Engineer: The target is the 10 kDa chaperonin from Schumannella, or possibly one domain of it, with this sequence: MRLIRLHDLLERDSVHPGAQGVQEGRLAETGTRTRLVRLEAGGSWSGAVEPGERLSIVVAGDVVAGPEGAEVAAGGAILWDAGEHAELRSVDGATIVVIASTDGEPLPIAAR

The starting design is this 66-residue minibinder: SAEEELEKLMEFMKNIYKDVMKELKESGEFSEEEIREIMRSLVKAFVALIEIFLEKNFKKELKKKS

Analyst: Every structure and every change in binding discussed here is predicted, not measured.

Engineer: Does p.Ala45Gln make this binder stickier to the target?

Analyst: No, it is predicted to be less sticky than the reference, meaning the best design so far, here the starting one. The replacement puts a longer, polar side chain in the binder's second helix. Neither version is placed reliably on the target, so contacts cannot explain the loss.

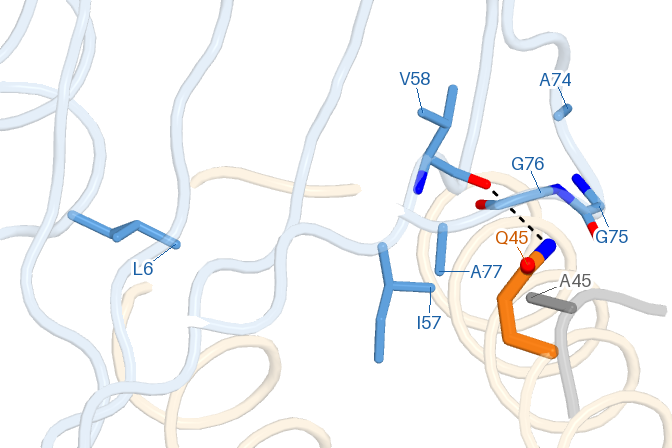
The p.Ala45Gln site near target Ile57, Val58 and Gly75, with the old side chain gray, the new one orange and target residues blue. Dashes in these pictures mark polar contacts in a single prediction; the description keeps to bonds found in a majority of the models.

Engineer: Should I prioritize p.Ile16Trp when choosing which binders to make?

Analyst: No, deprioritize it; predicted binding falls. A branched aliphatic residue in the first helix becomes a much larger aromatic one. The docking is uncertain before and after, so I cannot point to a particular clash.

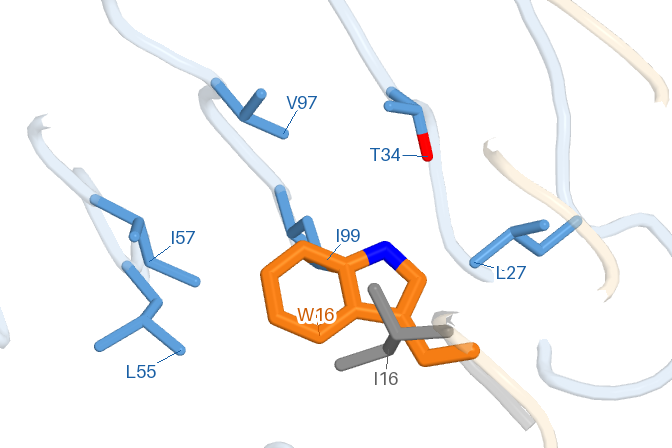
The p.Ile16Trp site with target Thr34, Ile57, Val97 and Ile99, the old binder overlaid on the new pose.

Engineer: What is the net effect on binding when the reference takes p.Lys8Phe?

Analyst: A predicted net loss. The first helix gives up a positive charge for a hydrophobic ring. Such a ring generally helps when it has somewhere to be buried, but neither residue has a dependable partner on the target, and the cause stays open.

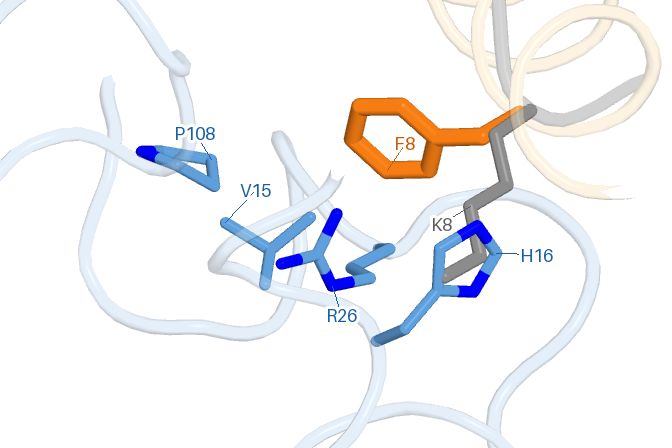
The p.Lys8Phe site with target Val15, His16, Arg26 and Pro108, the old binder overlaid on the new pose.

Engineer: Is it correct to say that the p.Lys56Thr mutant outperforms the reference in binding?

Analyst: Incorrect; computed performance is on par. A long, charged side chain in the second helix becomes short and neutral, and the binder still lacks a well-defined position on the target. The reference keeps its lysine.

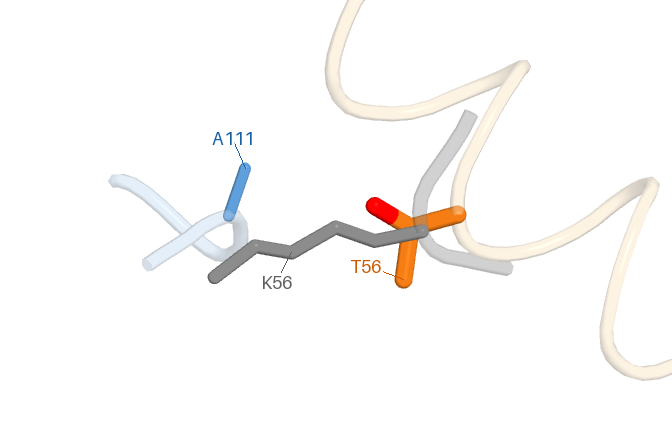
The p.Lys56Thr site with target Ala111, the old binder overlaid on the new pose.

Engineer: Might the p.Phe12Asp mutant be expected to bind more poorly?

Analyst: Yes, poorer binding is expected. The first helix loses a large nonpolar surface and gains a small acid that is costly to bury. Losing that surface may matter, though both arrangements are too uncertain to show which contacts are involved.

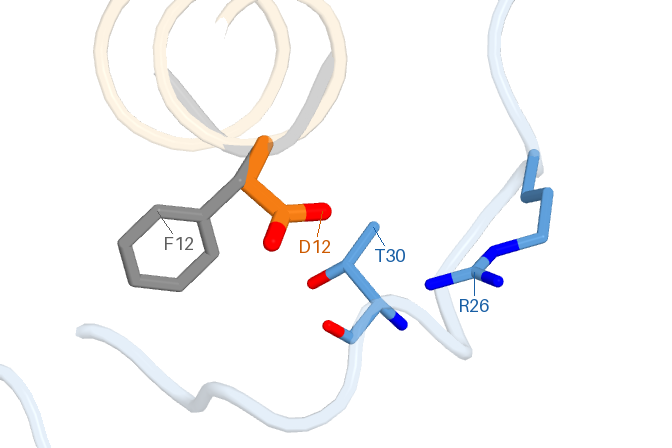
The p.Phe12Asp site with target Arg26 and Thr30, the old binder overlaid on the new pose.

Engineer: True or false: relative to the reference, p.Ile16Met would favor binding.

Analyst: False; it is predicted to disfavor binding. Methionine stays hydrophobic and close to isoleucine in size, but is unbranched and more flexible. Since tryptophan also loses here, shape may count as well as greasiness. No trustworthy docking emerges to confirm that.

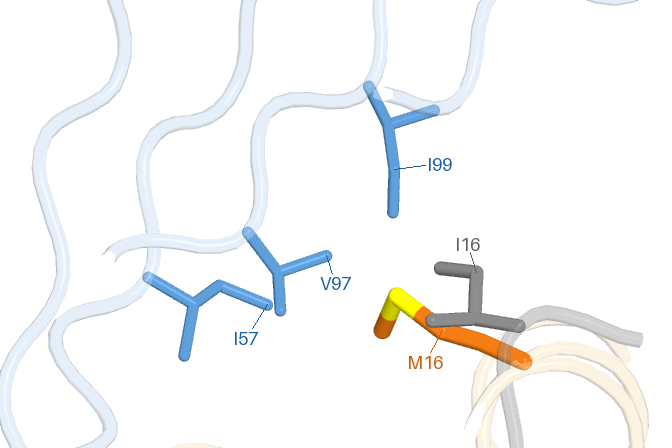
The p.Ile16Met site with target Ile57, Val97 and Ile99.

Engineer: Would p.Leu42Trp give a stickier binder?

Analyst: No, a less sticky one, according to the prediction. An indole in the second helix needs much more room than leucine. It could disturb either the binder's own packing or an interface, and with both placements unresolved I cannot tell which, if either.

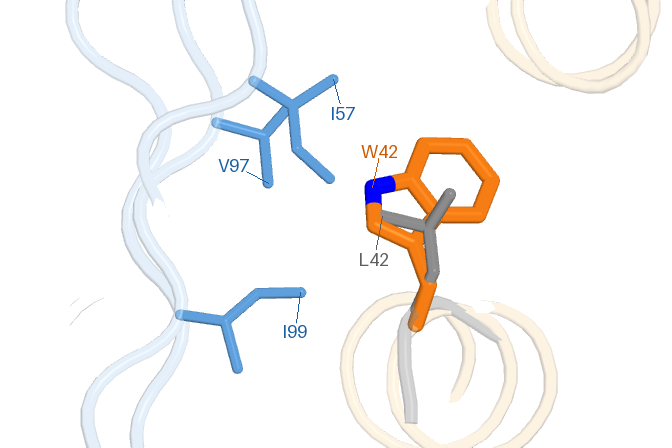
The p.Leu42Trp site with target Ile57, Val97 and Ile99, the old binder overlaid on the new pose.

Engineer: Does p.Lys56Leu deserve priority among the binders to make?

Analyst: No, move it down; modelled binding falls. Threonine is tolerated here, so removing the charge is unlikely to be the whole reason. Leucine also removes all side-chain polarity, which may matter, but there are no reliable contacts to compare.

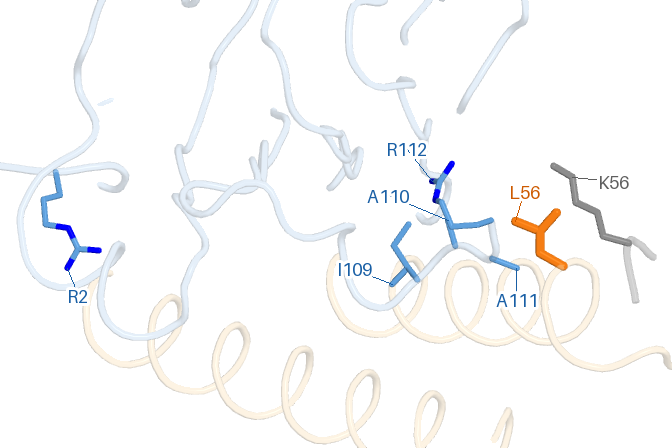
The p.Lys56Leu site with target Ile109, Ala110, Ala111 and Arg112.

Engineer: What does p.Ile16Phe do to binding overall?

Analyst: It gives a computed net loss, again with no settled docking before or after. Tryptophan, methionine and phenylalanine all fall below isoleucine at this position. I infer that its compact, branched shape suits this design better than longer or aromatic side chains.

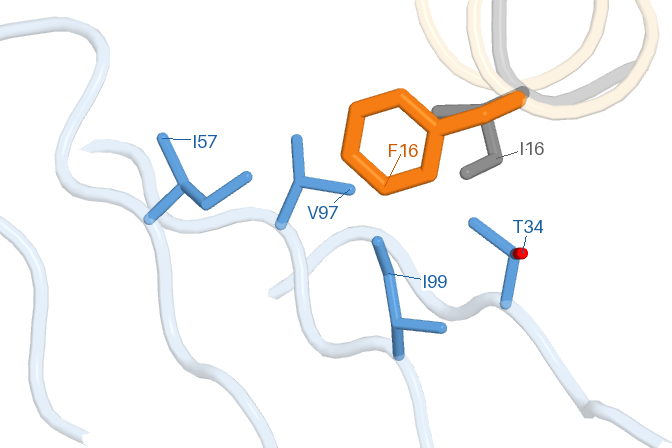
The p.Ile16Phe site with target Thr34, Ile57, Val97 and Ile99, the old binder overlaid on the new pose.

Engineer: Am I correct that the p.Phe12Gln mutant outperforms the reference?

Analyst: Incorrect; it underperforms in predicted binding. Glutamine is neutral, so aspartate's charge cannot account for both losses at this position. Both replacements trade an aromatic ring for a polar group, suggesting that the ring is useful, although the binder's placement remains doubtful.

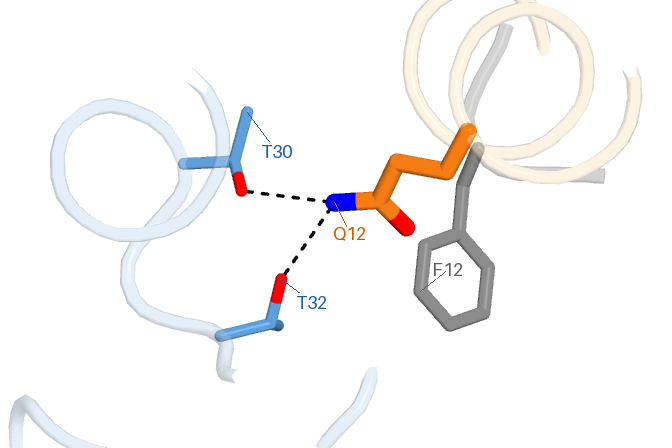
The p.Phe12Gln site with target Thr30 and Thr32, the old binder overlaid on the new pose.

Engineer: Should I expect weaker binding from p.Leu9Met?

Analyst: No; predicted binding is similar. This exchange in the first helix roughly preserves size and hydrophobicity. Neither side chain comes with a convincing fit to the target, and the reference stays as it is.

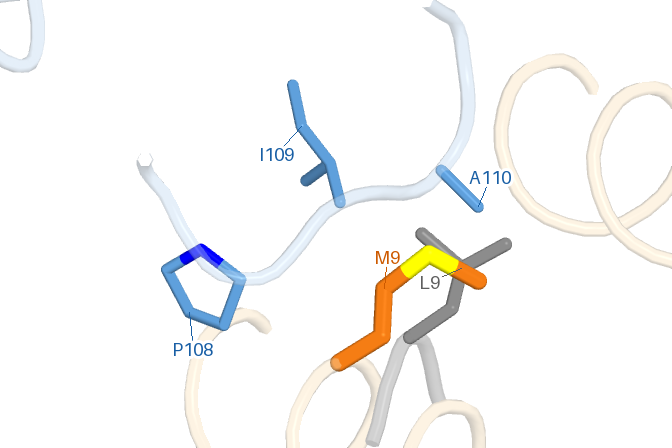
The p.Leu9Met site with target Pro108, Ile109 and Ala110.

Engineer: True or false: p.Ile52Glu would favor binding.

Analyst: False; modelled binding is essentially unaffected, and Ile52 stays. Turning a hydrophobic residue of the second helix into an acid is a big chemical change. But neither design has a defined interface, so this says little about what a well-seated binder would tolerate.

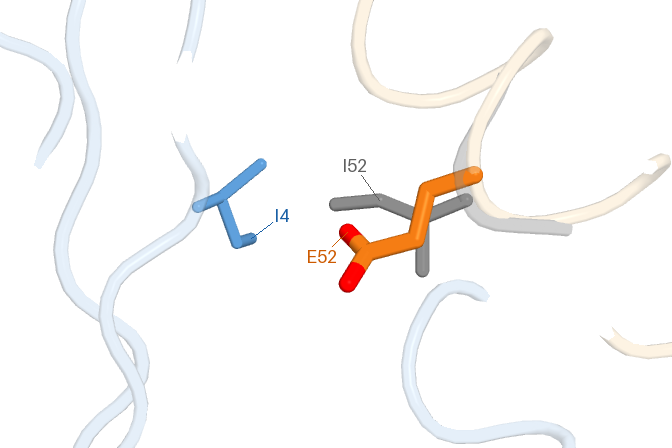
The p.Ile52Glu site with target Ile4, the old binder overlaid on the new pose.

Engineer: Is the binder any stickier with p.Glu23Met?

Analyst: Yes, it is predicted to be far stickier, and this mutant becomes the reference. With glutamate at this spot in the first helix, the binder has no reliable placement. With methionine it has one, and the new side chain rests against target Gln23, Glu24 and Gly25, and the strand residues Thr34 and Leu36.

The likely reason is that a flexible, nonpolar chain can cover Leu36 and the methyl group of Thr34. A carboxylate there would have to shed water, and might also be repelled by target Glu24.

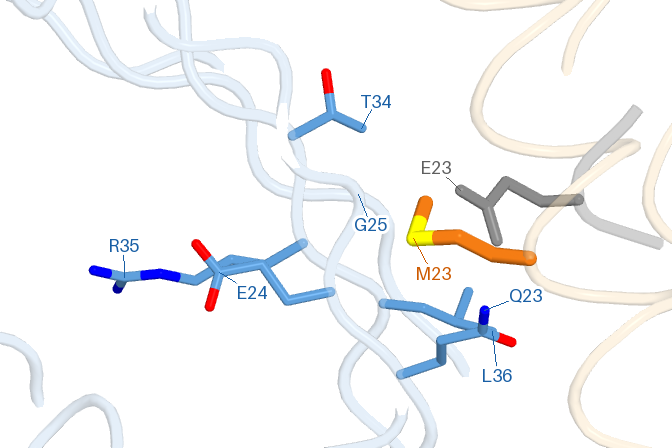
The p.Glu23Met site with target Gln23, Glu24, Gly25, Thr34 and Leu36.

Engineer: Building on that reference, should I prioritize p.Leu49Lys?

Analyst: No, deprioritize it; predicted binding falls steeply. Leu49, in the binder's second helix, lies against target Ile109. With lysine, the whole binder loses its defined placement. Probably a charged group is being forced against a nonpolar surface that cannot compensate for the water it gives up.

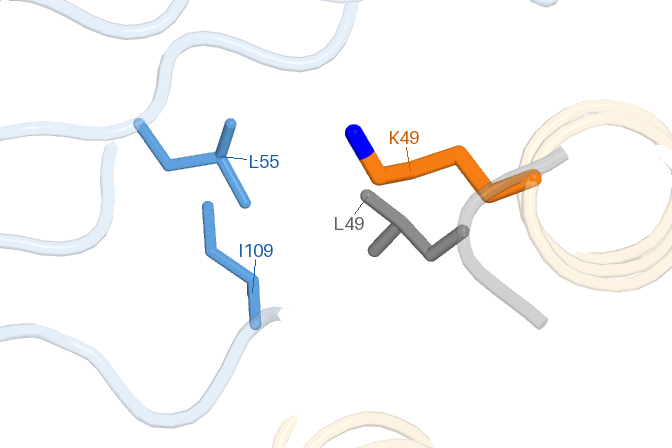
The p.Leu49Lys site with target Leu55 and Ile109.

Engineer: What is the net effect of p.Phe46Ile?

Analyst: A net loss in predicted binding. Phe46 in the second helix only grazes target Ile57, and the smaller isoleucine keeps no consistent contact with the target. The ring may supply useful reach, or support the binder's own core; so faint a contact does not settle the matter.

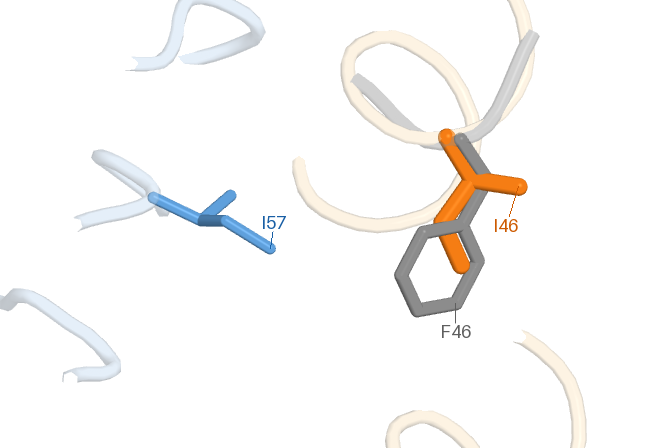
The p.Phe46Ile site with target Ile57.

Engineer: Is it fair to say that p.Glu37His outperforms the reference?

Analyst: No; it is computed to underperform by a wide margin. Glutamate and histidine at this position in the second helix both just brush target Val59, so the contacts do not explain the drop. Losing a negative charge or a good helix-forming residue might contribute, but that is conjecture.

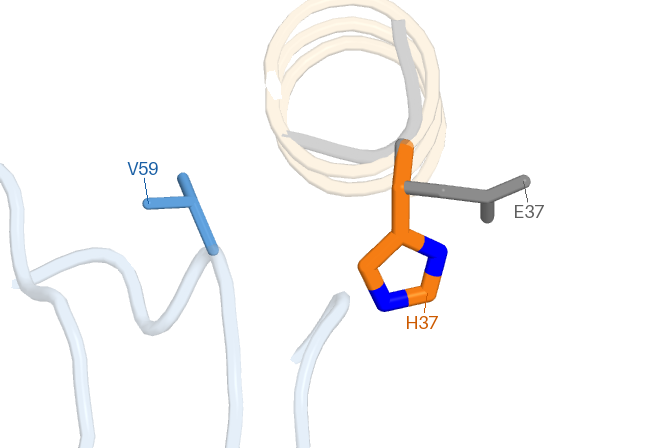
The p.Glu37His site with target Val59.

Engineer: Might p.Leu49Phe bind the target more poorly?

Analyst: No; it is predicted to bind better, and it becomes the reference, keeping Met23. Leucine meets target Ile109. Phenylalanine retains that contact and adds Ile4, Leu55, Ile57 and Ala77, all nonpolar strand residues.

I infer that the broader ring fills this hydrophobic patch more completely, which also fits the heavy loss with lysine. The binder shifts on the target, however, so some of the gain may come from its new seating.

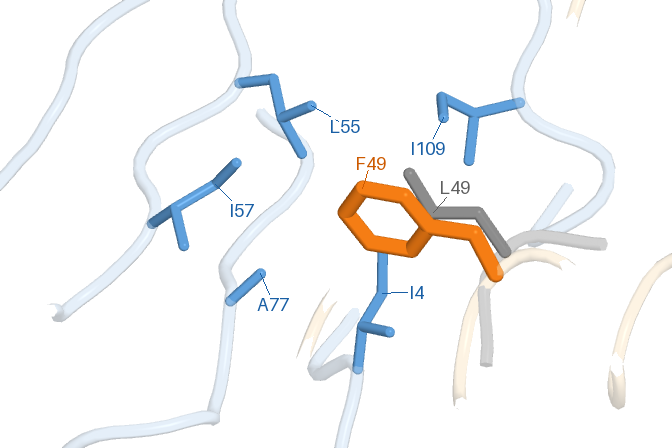
The p.Leu49Phe site with target Ile4, Leu55, Ile57, Ala77 and Ile109.

Engineer: True or false: against this reference, p.Val47Glu would favor binding.

Analyst: False; predicted binding hardly changes. Val47 in the second helix makes only glancing contact with target Leu6, and glutamate has no lasting partner. Elsewhere, binder Met23 picks up a contact with target Glu24, with no net benefit. Position 47 probably lies at the rim, where a charge can stay in water. The replacement is not kept.

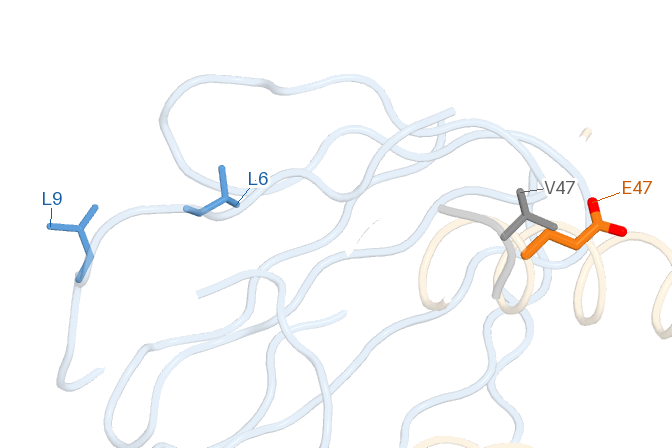
The p.Val47Glu site with target Leu6 and Leu9.

Engineer: Does p.Glu51Asp make the binder stickier?

Analyst: No, it is predicted to be about equally sticky, so the reference stands. Aspartate keeps the charge in the second helix but is shorter, and loses glutamate's marginal touch on target Leu6. Binder Ile52 meanwhile gains contact with target Ala111. Both changes appear too minor to matter, or else they cancel.

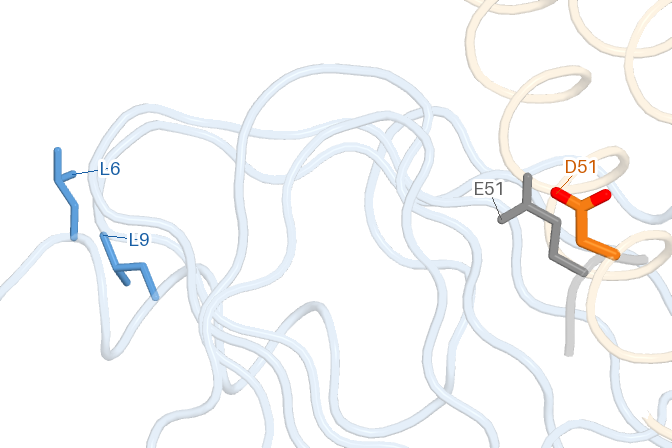
The p.Glu51Asp site with target Leu6 and Leu9.

Engineer: Which design comes out best overall?

Analyst: The p.Glu23Met/p.Leu49Phe mutant, which has a confidently modelled interface and far better predicted binding than the start. Its sequence is: SAEEELEKLMEFMKNIYKDVMKMLKESGEFSEEEIREIMRSLVKAFVAFIEIFLEKNFKKELKKKS

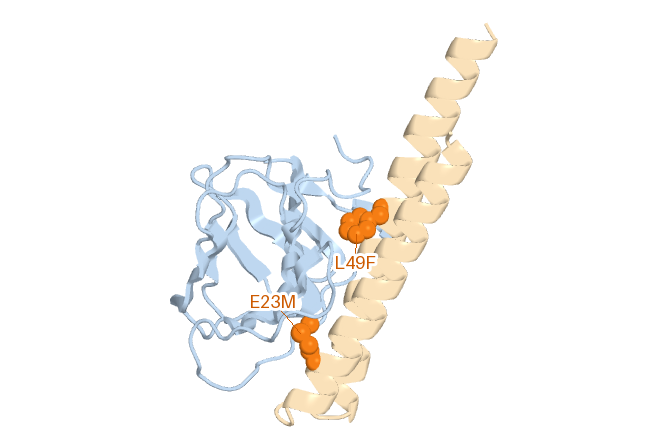
The whole final complex, with the target pale blue, the binder pale orange and the side chains that differ from the start as orange spheres.

Engineer: What does this target want from a binder?

Analyst: The predictions favor two helices laying nonpolar side chains across the target's strands. The strongest evidence is for methionine at binder position 23, over target Thr34 and Leu36, and phenylalanine at 49, in the patch formed by target Ile4, Leu55, Ile57, Ala77 and Ile109.

In the final model, binder Phe12 covers target Leu55, Ile99 and the loop from Leu107 to Ile109. Binder Ile16 meets target Ile99, and binder Leu42 meets target Ile57 and Val59. That fits a preference for an aromatic ring at 12 and branched aliphatic chains at 16 and 42, although those positions were varied only before the binder had a defined placement. Binder Val20, Leu24, Phe30 and Ile38 extend the nonpolar cover over target Val97, Leu36 and Val59.

Polar contacts complete the modelled interface. Binder Glu26 and Glu29 form salt bridges with target Arg26 and Arg38, respectively, though binder Lys22 puts a like charge near Arg26. Binder Ser41 hydrogen-bonds to the backbone of target Val59, and binder Lys56 to that of Ala110 and Arg112. The backbone of binder Ala45 bonds to that of target Gly75, a close approach that probably suits a small residue.

The predictions favor keeping Glu37 and Phe46, for reasons that remain unclear, while binder positions 47 and 51 tolerate the acids tried. They argue against a charge at 23 or 49, polar groups at 12, extra bulk at 16, 42 or 45, methionine at 16, phenylalanine at 8 and leucine at 56.